A tryptophan on a loop, flanked by other aromatic side chains and by acidic strand residues, marked the binding site on the target, a DUF2469 family protein from Actinomycetota. Its partner was a helical minibinder of 83 residues. Every verdict on binding here was computed from predicted structures, and nothing was measured.

Target sequence: MSSDELENYEAASELTLFKEYRDVFSMFKFSVETDQRFYLCNNVDVQTKTTGSGQVYFEVSVEDAWIWDNHRPARFLRNAHLMTFKDVQVEELAHPATPEFGPLA

Starting binder: SFYGALRNELVGIRFHLFVIRRGHPPDSPVAQLADEAKRVVRKMERVLRNSREDSEEEILRKIAGHLEEFARVDAQLIEALRQ

Co-folded model of the target and the binder:
């Protein structure tokens, strides 16, 4: 299924960032995706709001985060805030720092 | 656990699809197929959110059709990337 063609598509800089994702994944409780951004983070807030004309949009705040962005020199952020008129996908991750560190799994 | 490992695998797949999509024009065939594949992954993530107490066999049964759908879209995406 995975082929050399798919691996060749991934540029050296993207490969480095995929490795970074794998290295940092266990540090975070949530993934947060919008149409323009992908974060791993430890705190997220999503608020649904309306404009004066009645359009629905979302305000997303993330804290203690890592962002996929190959144009940034630093990808760890203390916090970030964004607004979007499109979907926001939040998924809780399963790893030792979340459900498995509790008194009972 | 199987449940936790599968959840994390699905997030990893969505991450790879996000990266693929971002590397192509929004209306390109690759971007459209990546979006379609992402929708299938989201269906499986939704099944898992409602299956926390299910056995491995029950979970696999519930997502079998979604896995087949994902395989079809993924094959089309791989072919589009080769173009």
């Amino acid at each position: 299924m995975s082929s050399d063609e798919l691996e060749n598509y991934e540029a050296a800089s993207e490969l480095t960032l995929f490795k970074e994702y794998r290295d940092v994944f266990s540090m975070f409780k949530f993934s947060v995706e919008t149409d323009q951004r992908f974060y791993l983070c430890n705190n997220v807030d999503v608020q649904t709001k309306t404009t004066g004309s009645g359009q629905v949009y979302f305000e997303v705040s993330v804290e203690d985060a890592w962002i996929w962005d190959n144009h940034r020199p630093a990808r760890f952020l203390r916090n970030a805030h964004l607004m979007t008129f499109k979907d926001v996908q939040v998924e809780e991750l399963a790893h030792p720092a979340t459900p498995e560190f509790g008194p009972l799994a | 656990s199987f449940y936790g490992a599968l959840r994390n695998e699905l997030v990893g797949i969505r991450f790879h699809l996000f990266v693929i999509r971002r590397g192509h024009p929004p209306d390109s065939p690759v971007a459209q197929l990546a979006d379609e594949a992402k929708r299938v992954v989201r269906k499986m993530e939704r099944v898992l959110r409602n299956s926390r107490e299910d056995s491995e066999e029950e979970i696999l049964r519930k997502i079998a059709g979604h896995l087949e759908e994902f395989a079809r879209v993924d094959a089309q995406l791989i072919e589009a990337l080769r173009q």

The binder's first helix laid Phe15, Phe18 and Val19 against that tryptophan, Trp68, and nearby target residues. Its second helix faced the target's acidic Glu33, Asp87 and Glu91. Each mutant was made from, and compared with, the best design so far, called the reference.

## Mutant 1: Arg22

Proline in place of Arg22 made the binder far less likely to bind, by the model. From the first helix, the arginine had hydrogen-bonded to target Gln36, including its backbone. The mutant could not be placed reliably. Proline lacks an amide hydrogen and may have distorted the helix.

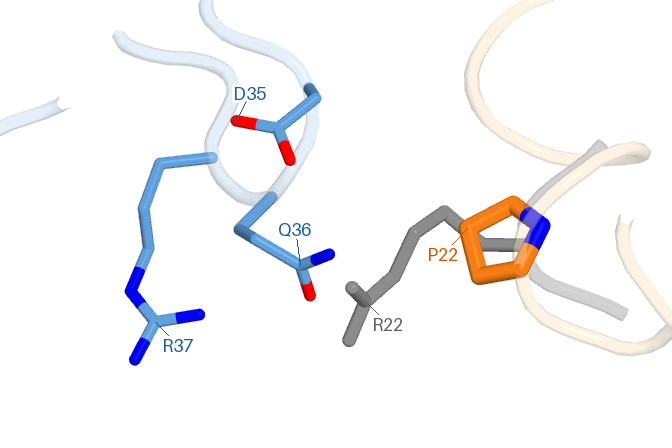
Proline (orange) in place of Arg22 (gray), laid onto the earlier pose, with target Asp35, Gln36 and Arg37 in blue. Here and below, any dashes link polar atoms that lie close in one sampled model; the text follows the consensus of the predictions, so the two can differ.

## Mutant 2: Phe18

With histidine in place of Phe18, the binder greatly underperformed in silico. The phenylalanine had nestled among target Phe38, Trp68, Glu33, Gln36 and Arg37, and without it no dependable complex emerged. A smaller, more polar ring probably suited this partly aromatic pocket poorly.

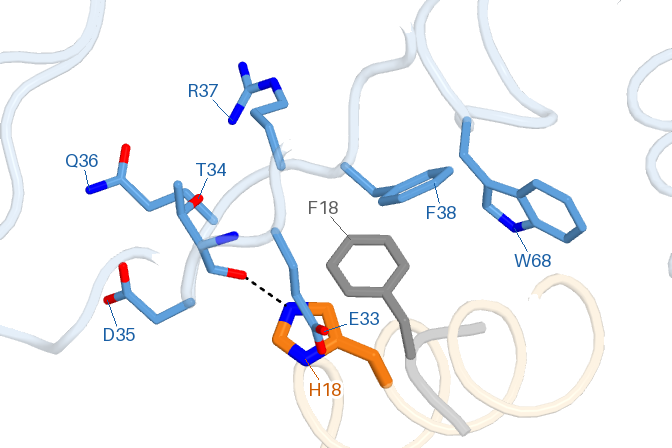
Histidine in place of binder Phe18, near target Glu33, Phe38 and Trp68.

## Mutant 3: Glu45

Glutamine in place of Glu45 gave a better predicted binder, which became the reference. On the second helix, the glutamate had pressed its negative charge close to target Glu91. Glutamine still rested on Glu91 and added a hydrogen bond to target Gln89. The neutral amide plausibly relieved repulsion while filling the same space.

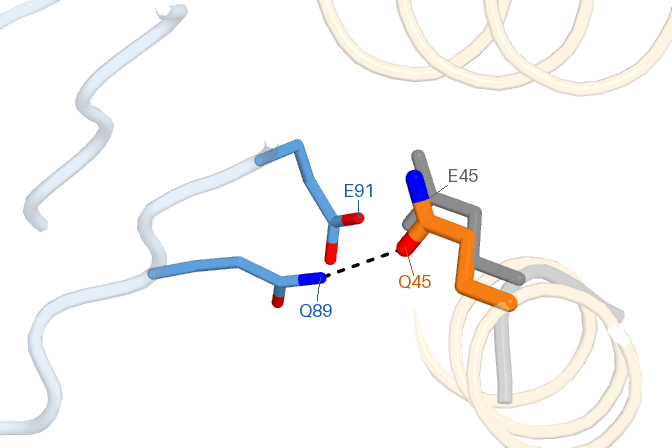
Glutamine in place of Glu45, beside target Gln89 and Glu91.

## Mutant 4: Asn8

Leucine in place of Asn8 was predicted to be very harmful. This first-helix asparagine had touched target Phe25 and Ala94 and hydrogen-bonded to the Ala94 backbone. Leucine is similar in size but its side chain cannot make that bond, which may be why the mutant's placement became uncertain.

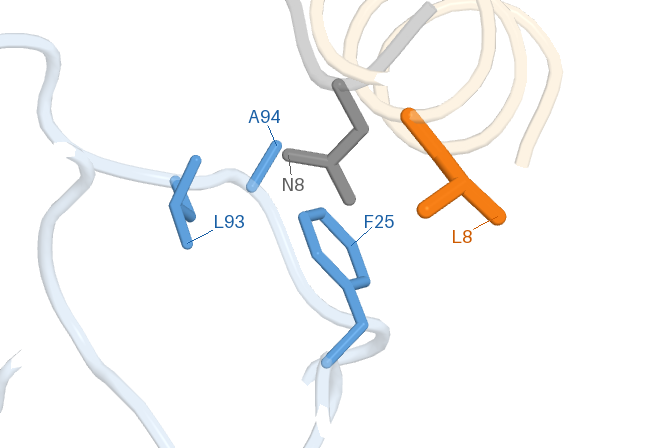
Leucine in place of Asn8, with target Phe25, Leu93 and Ala94.

## Mutant 5: Phe18

The mutant with glutamate in place of Phe18 was a far poorer predicted binder. It found no convincing fit. The mutation removed the ring that lay against target Phe38 and Trp68, and presumably brought a negative charge near target Glu33.

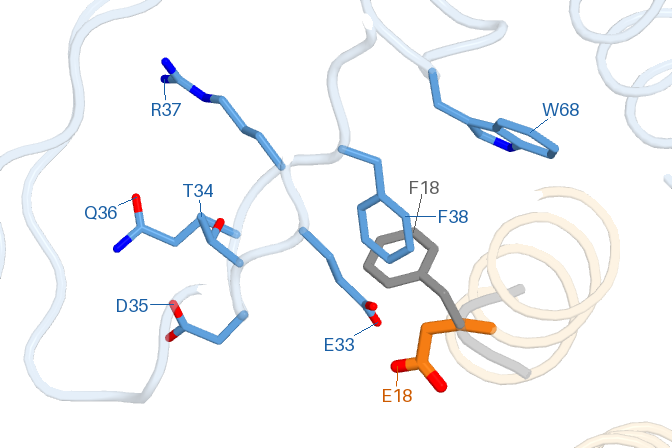
Glutamate in place of binder Phe18, with target Glu33, Arg37, Phe38 and Trp68.

## Mutant 6: Phe18

Arginine in place of Phe18 left the binder much less likely to bind, by the model. Although arginine could in principle pair with target Glu33, no trustworthy arrangement appeared. A flexible, charged chain seemed a poor substitute for the ring's nonpolar packing.

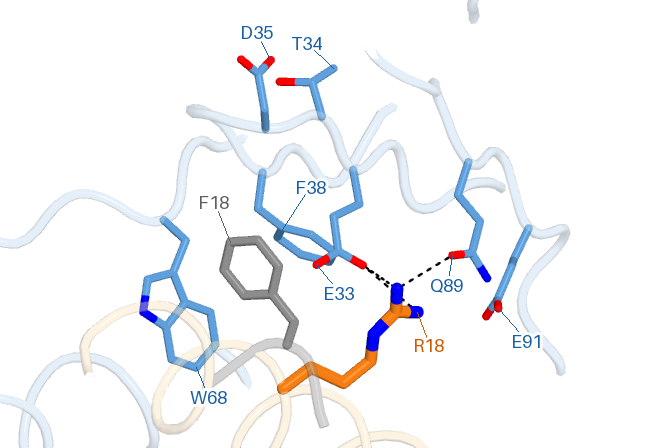
Arginine in place of binder Phe18, with target Glu33, Phe38, Trp68 and Glu91.

## Mutant 7: Asn50

With glycine in place of Asn50, the mutant outperformed the reference in silico and replaced it, carrying Gln45 along. The asparagine, in a binder loop, had made no lasting target contact, and glycine only grazed target Pro103. Elsewhere, binder Tyr3 and Ile59 gained contact with target Leu104, while Gln45 lost its hydrogen bond to target Gln89. Glycine's small size and backbone freedom may have let the target's tail settle closer.

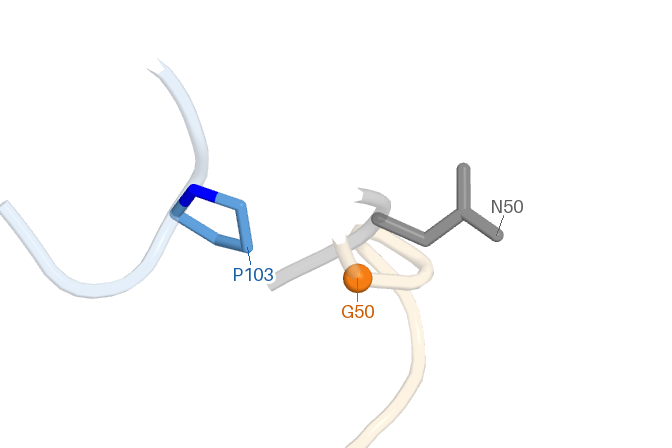
Glycine in place of Asn50, near target Pro103.

## Mutant 8: Lys38

Histidine in place of Lys38 was predicted to be harmless, and the reference stood. The second-helix lysine's salt bridge to target Glu33 gave way to a hydrogen bond and packing with the same residue. Binder Arg14 also gained a salt bridge to target Glu91, so the changes may have balanced.

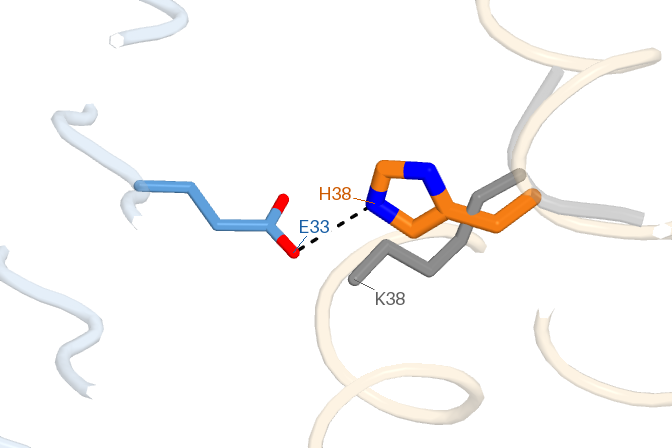
Histidine in place of Lys38, facing target Glu33.

## Mutant 9: Phe18

Histidine in place of Phe18, now alongside Gln45 and Gly50, gave a much poorer predicted binder. Histidine kept contact with target Phe38 and Trp68 but lost Glu33, Gln36 and Arg37, suggesting an incompletely filled pocket. Binder Gln45 regained its hydrogen bond to target Gln89, without making up the loss.

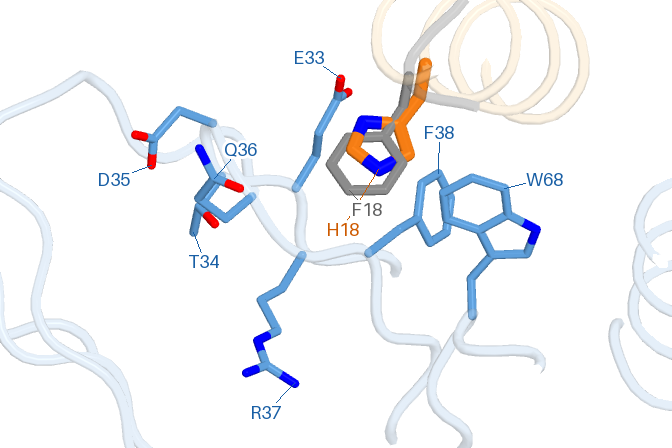
Histidine in place of binder Phe18, with target Gln36, Arg37, Phe38 and Trp68.

## Mutant 10: Phe18

On the same reference, arginine in place of Phe18 underperformed badly in silico. The ring's contacts around target Phe38 and Trp68 gave way to an ill-defined complex. Gly50 evidently did not make a charge here tolerable.

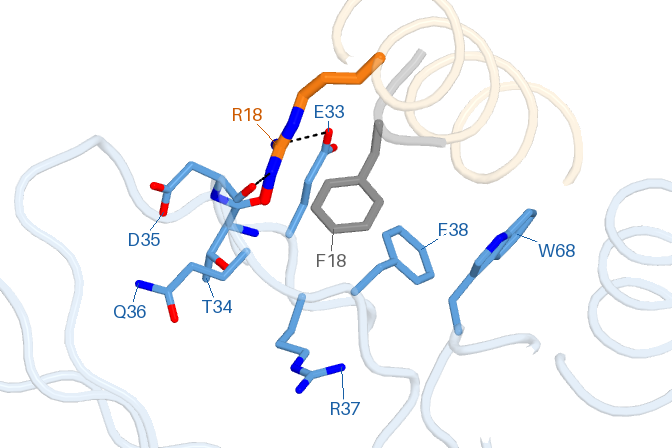
Arginine in place of binder Phe18, near target Glu33, Arg37, Phe38 and Trp68.

## Mutant 11: Arg22

With asparagine in place of Arg22, the binder was about as likely to bind, by the model, and the mutation was not kept. In the reference, arginine had leaned on target Trp68 and hydrogen-bonded to the Gln36 backbone. Asparagine bonded to the target's Asp35 backbone instead. This suggested that proline's penalty had come from its effect on the helix, or its inability to offer such a bond, more than from losing arginine.

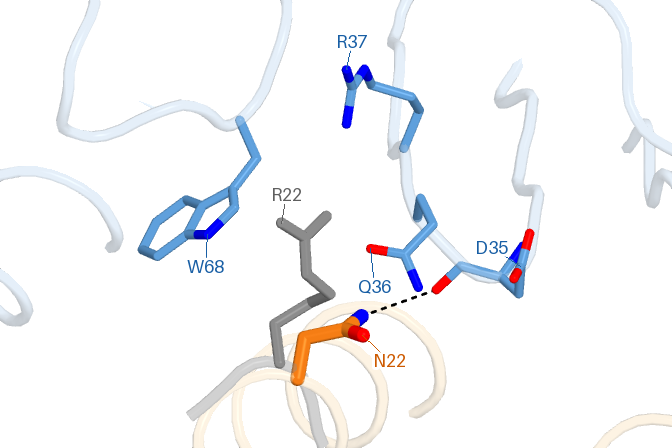
Asparagine in place of Arg22, with target Asp35, Gln36, Arg37 and Trp68.

## Mutant 12: Phe18

Glutamine in place of Phe18 was predicted to be severely harmful. With the ring gone from beside target Phe38 and Trp68, the binder had no well-defined position. Glutamine is neutral, so lost hydrophobic packing explained the results here better than charge alone.

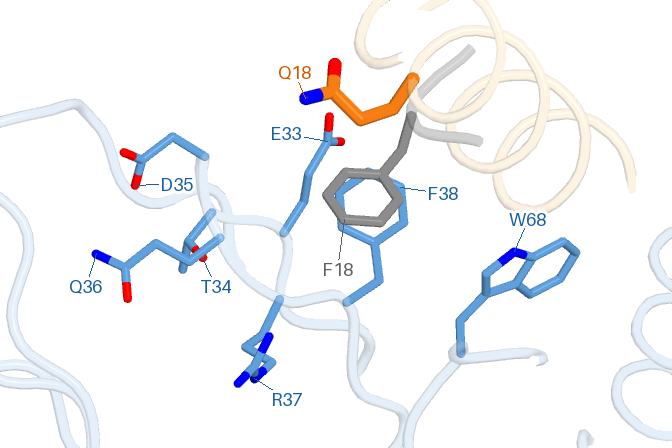
Glutamine in place of binder Phe18, with target Glu33, Gln36, Phe38 and Trp68.

## Mutant 13: Ser51

Tryptophan in place of Ser51 roughly matched the reference in silico and was not carried forward. Neither side chain at this loop position engaged the target consistently. Binder Arg22 gained a hydrogen bond to target Gln36, and binder Arg42 a salt bridge to target Glu91, but these brought no evident benefit.

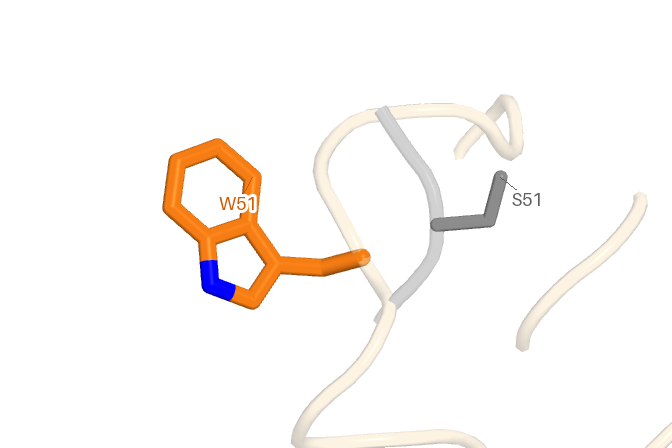
Tryptophan in place of Ser51, with the old binder laid onto the new pose and no target residue close enough to draw.

## Mutant 14: Asn8

Tyrosine in place of Asn8 made a poorer predicted binder. The ring kept contact with target Phe25 and reached Pro96 and Pro103, but the hydrogen bond to the Ala94 backbone vanished. Binder Arg7 gained contact with target Ala94, while binder Val11 and Ile59 lost target Glu91 and Leu104, respectively. As with leucine, extra nonpolar surface apparently could not replace the backbone bond.

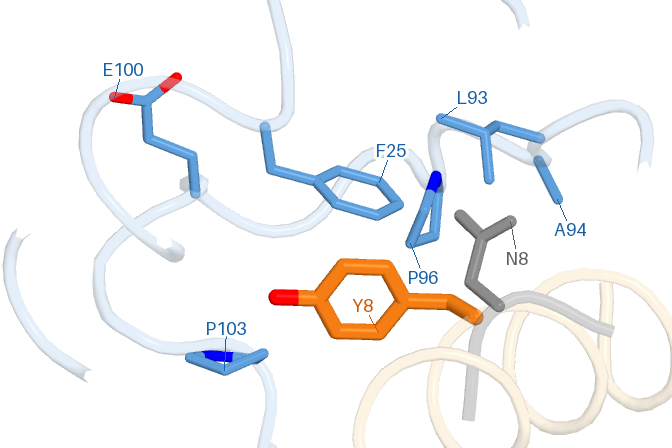
Tyrosine in place of Asn8, among target Phe25, Ala94, Pro96 and Pro103.

## Mutant 15: Ile59

Valine in place of Ile59 was predicted to be harmless, leaving the reference unchanged. The shorter side chain on the third helix no longer reached target Leu104, and binder Arg22 lost its bond to the target's Gln36 backbone. Neither contact seemed essential.

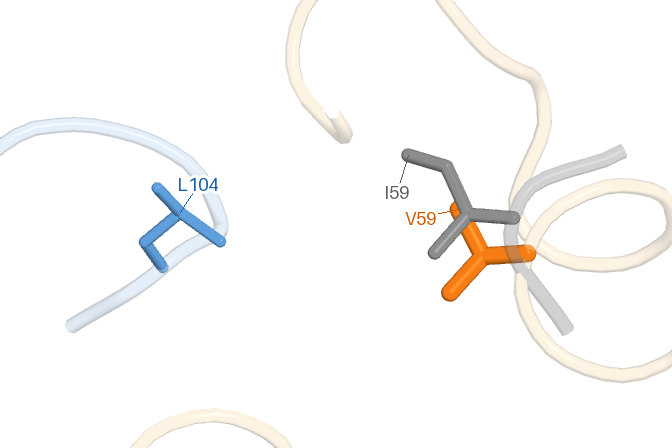
Valine in place of Ile59, near target Leu104.

## Mutant 16: Tyr3

Asparagine in place of Tyr3 yielded a comparable predicted binder and was not retained. The tyrosine, early in the first helix, had rested on target Leu104. Asparagine found no steady partner, and binder Ile59 lost Leu104 too. Those contacts alone therefore seemed unable to explain the benefit of Gly50.

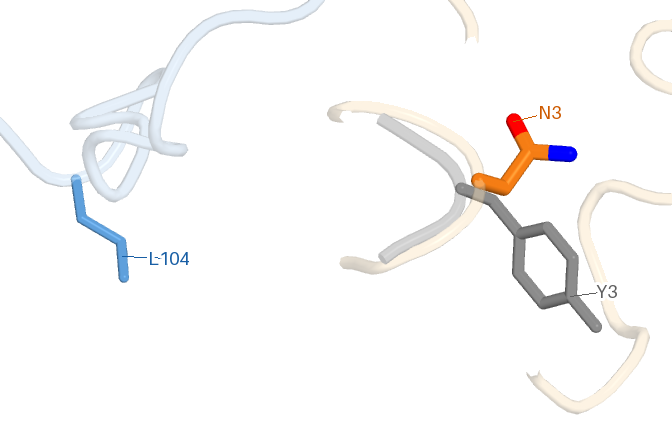
Asparagine in place of Tyr3, near target Leu104.

## Mutant 17: Val19

With isoleucine in place of Val19, the mutant performed about like the reference in silico, so valine stayed. The larger side chain kept the first helix's contacts with target Phe18 and Trp68 and also reached target Leu17. There appeared to be room for an extra carbon, but little reward.

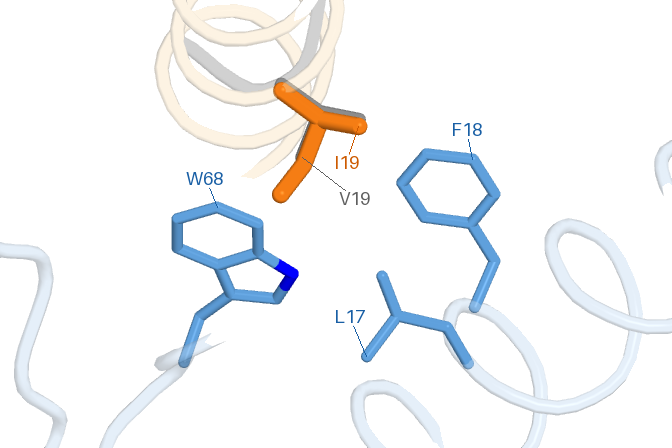
Isoleucine in place of Val19, with target Leu17, Phe18 and Trp68.

## What the predictions favored

The best design overall was mutant 7, with glutamine in place of Glu45 and glycine in place of Asn50. It was a far better predicted binder than the start.

Final binder: SFYGALRNELVGIRFHLFVIRRGHPPDSPVAQLADEAKRVVRKMQRVLRGSREDSEEEILRKIAGHLEEFARVDAQLIEALRQ

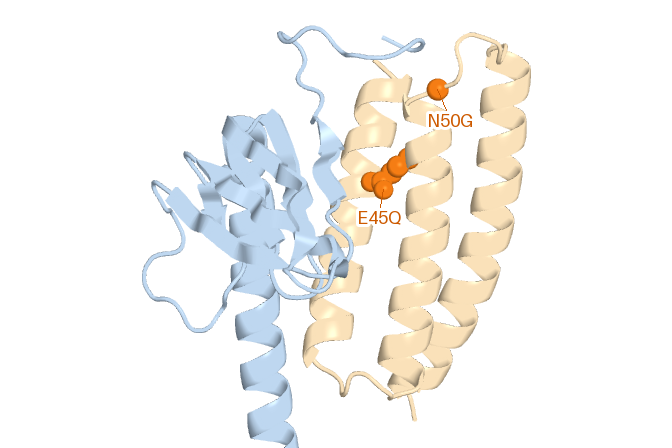
The final complex, with the target pale blue, the binder pale orange and the changes at positions 45 and 50 as orange spheres.

The predictions favored a first helix that presented Phe15, Phe18 and Val19 to the aromatic patch around target Trp68. Binder position 18 preferred phenylalanine to every polar or charged replacement tried, whereas position 19 accepted valine or isoleucine. On either side, hydrogen bonds to the target backbone were favored, from asparagine at position 8 and from arginine or asparagine at position 22.

Toward the target's acids, the favored binder offered Arg14 and Lys38 to Glu33, Arg42 to Asp87 and Arg49 to Glu91. Histidine also served at position 38, while these arginines, like Phe15, were never varied. The model preferred a neutral amide at position 45 and glycine at loop position 50. It disfavored an acid facing target Glu91, proline at position 22, leucine or tyrosine at position 8, and polarity at position 18.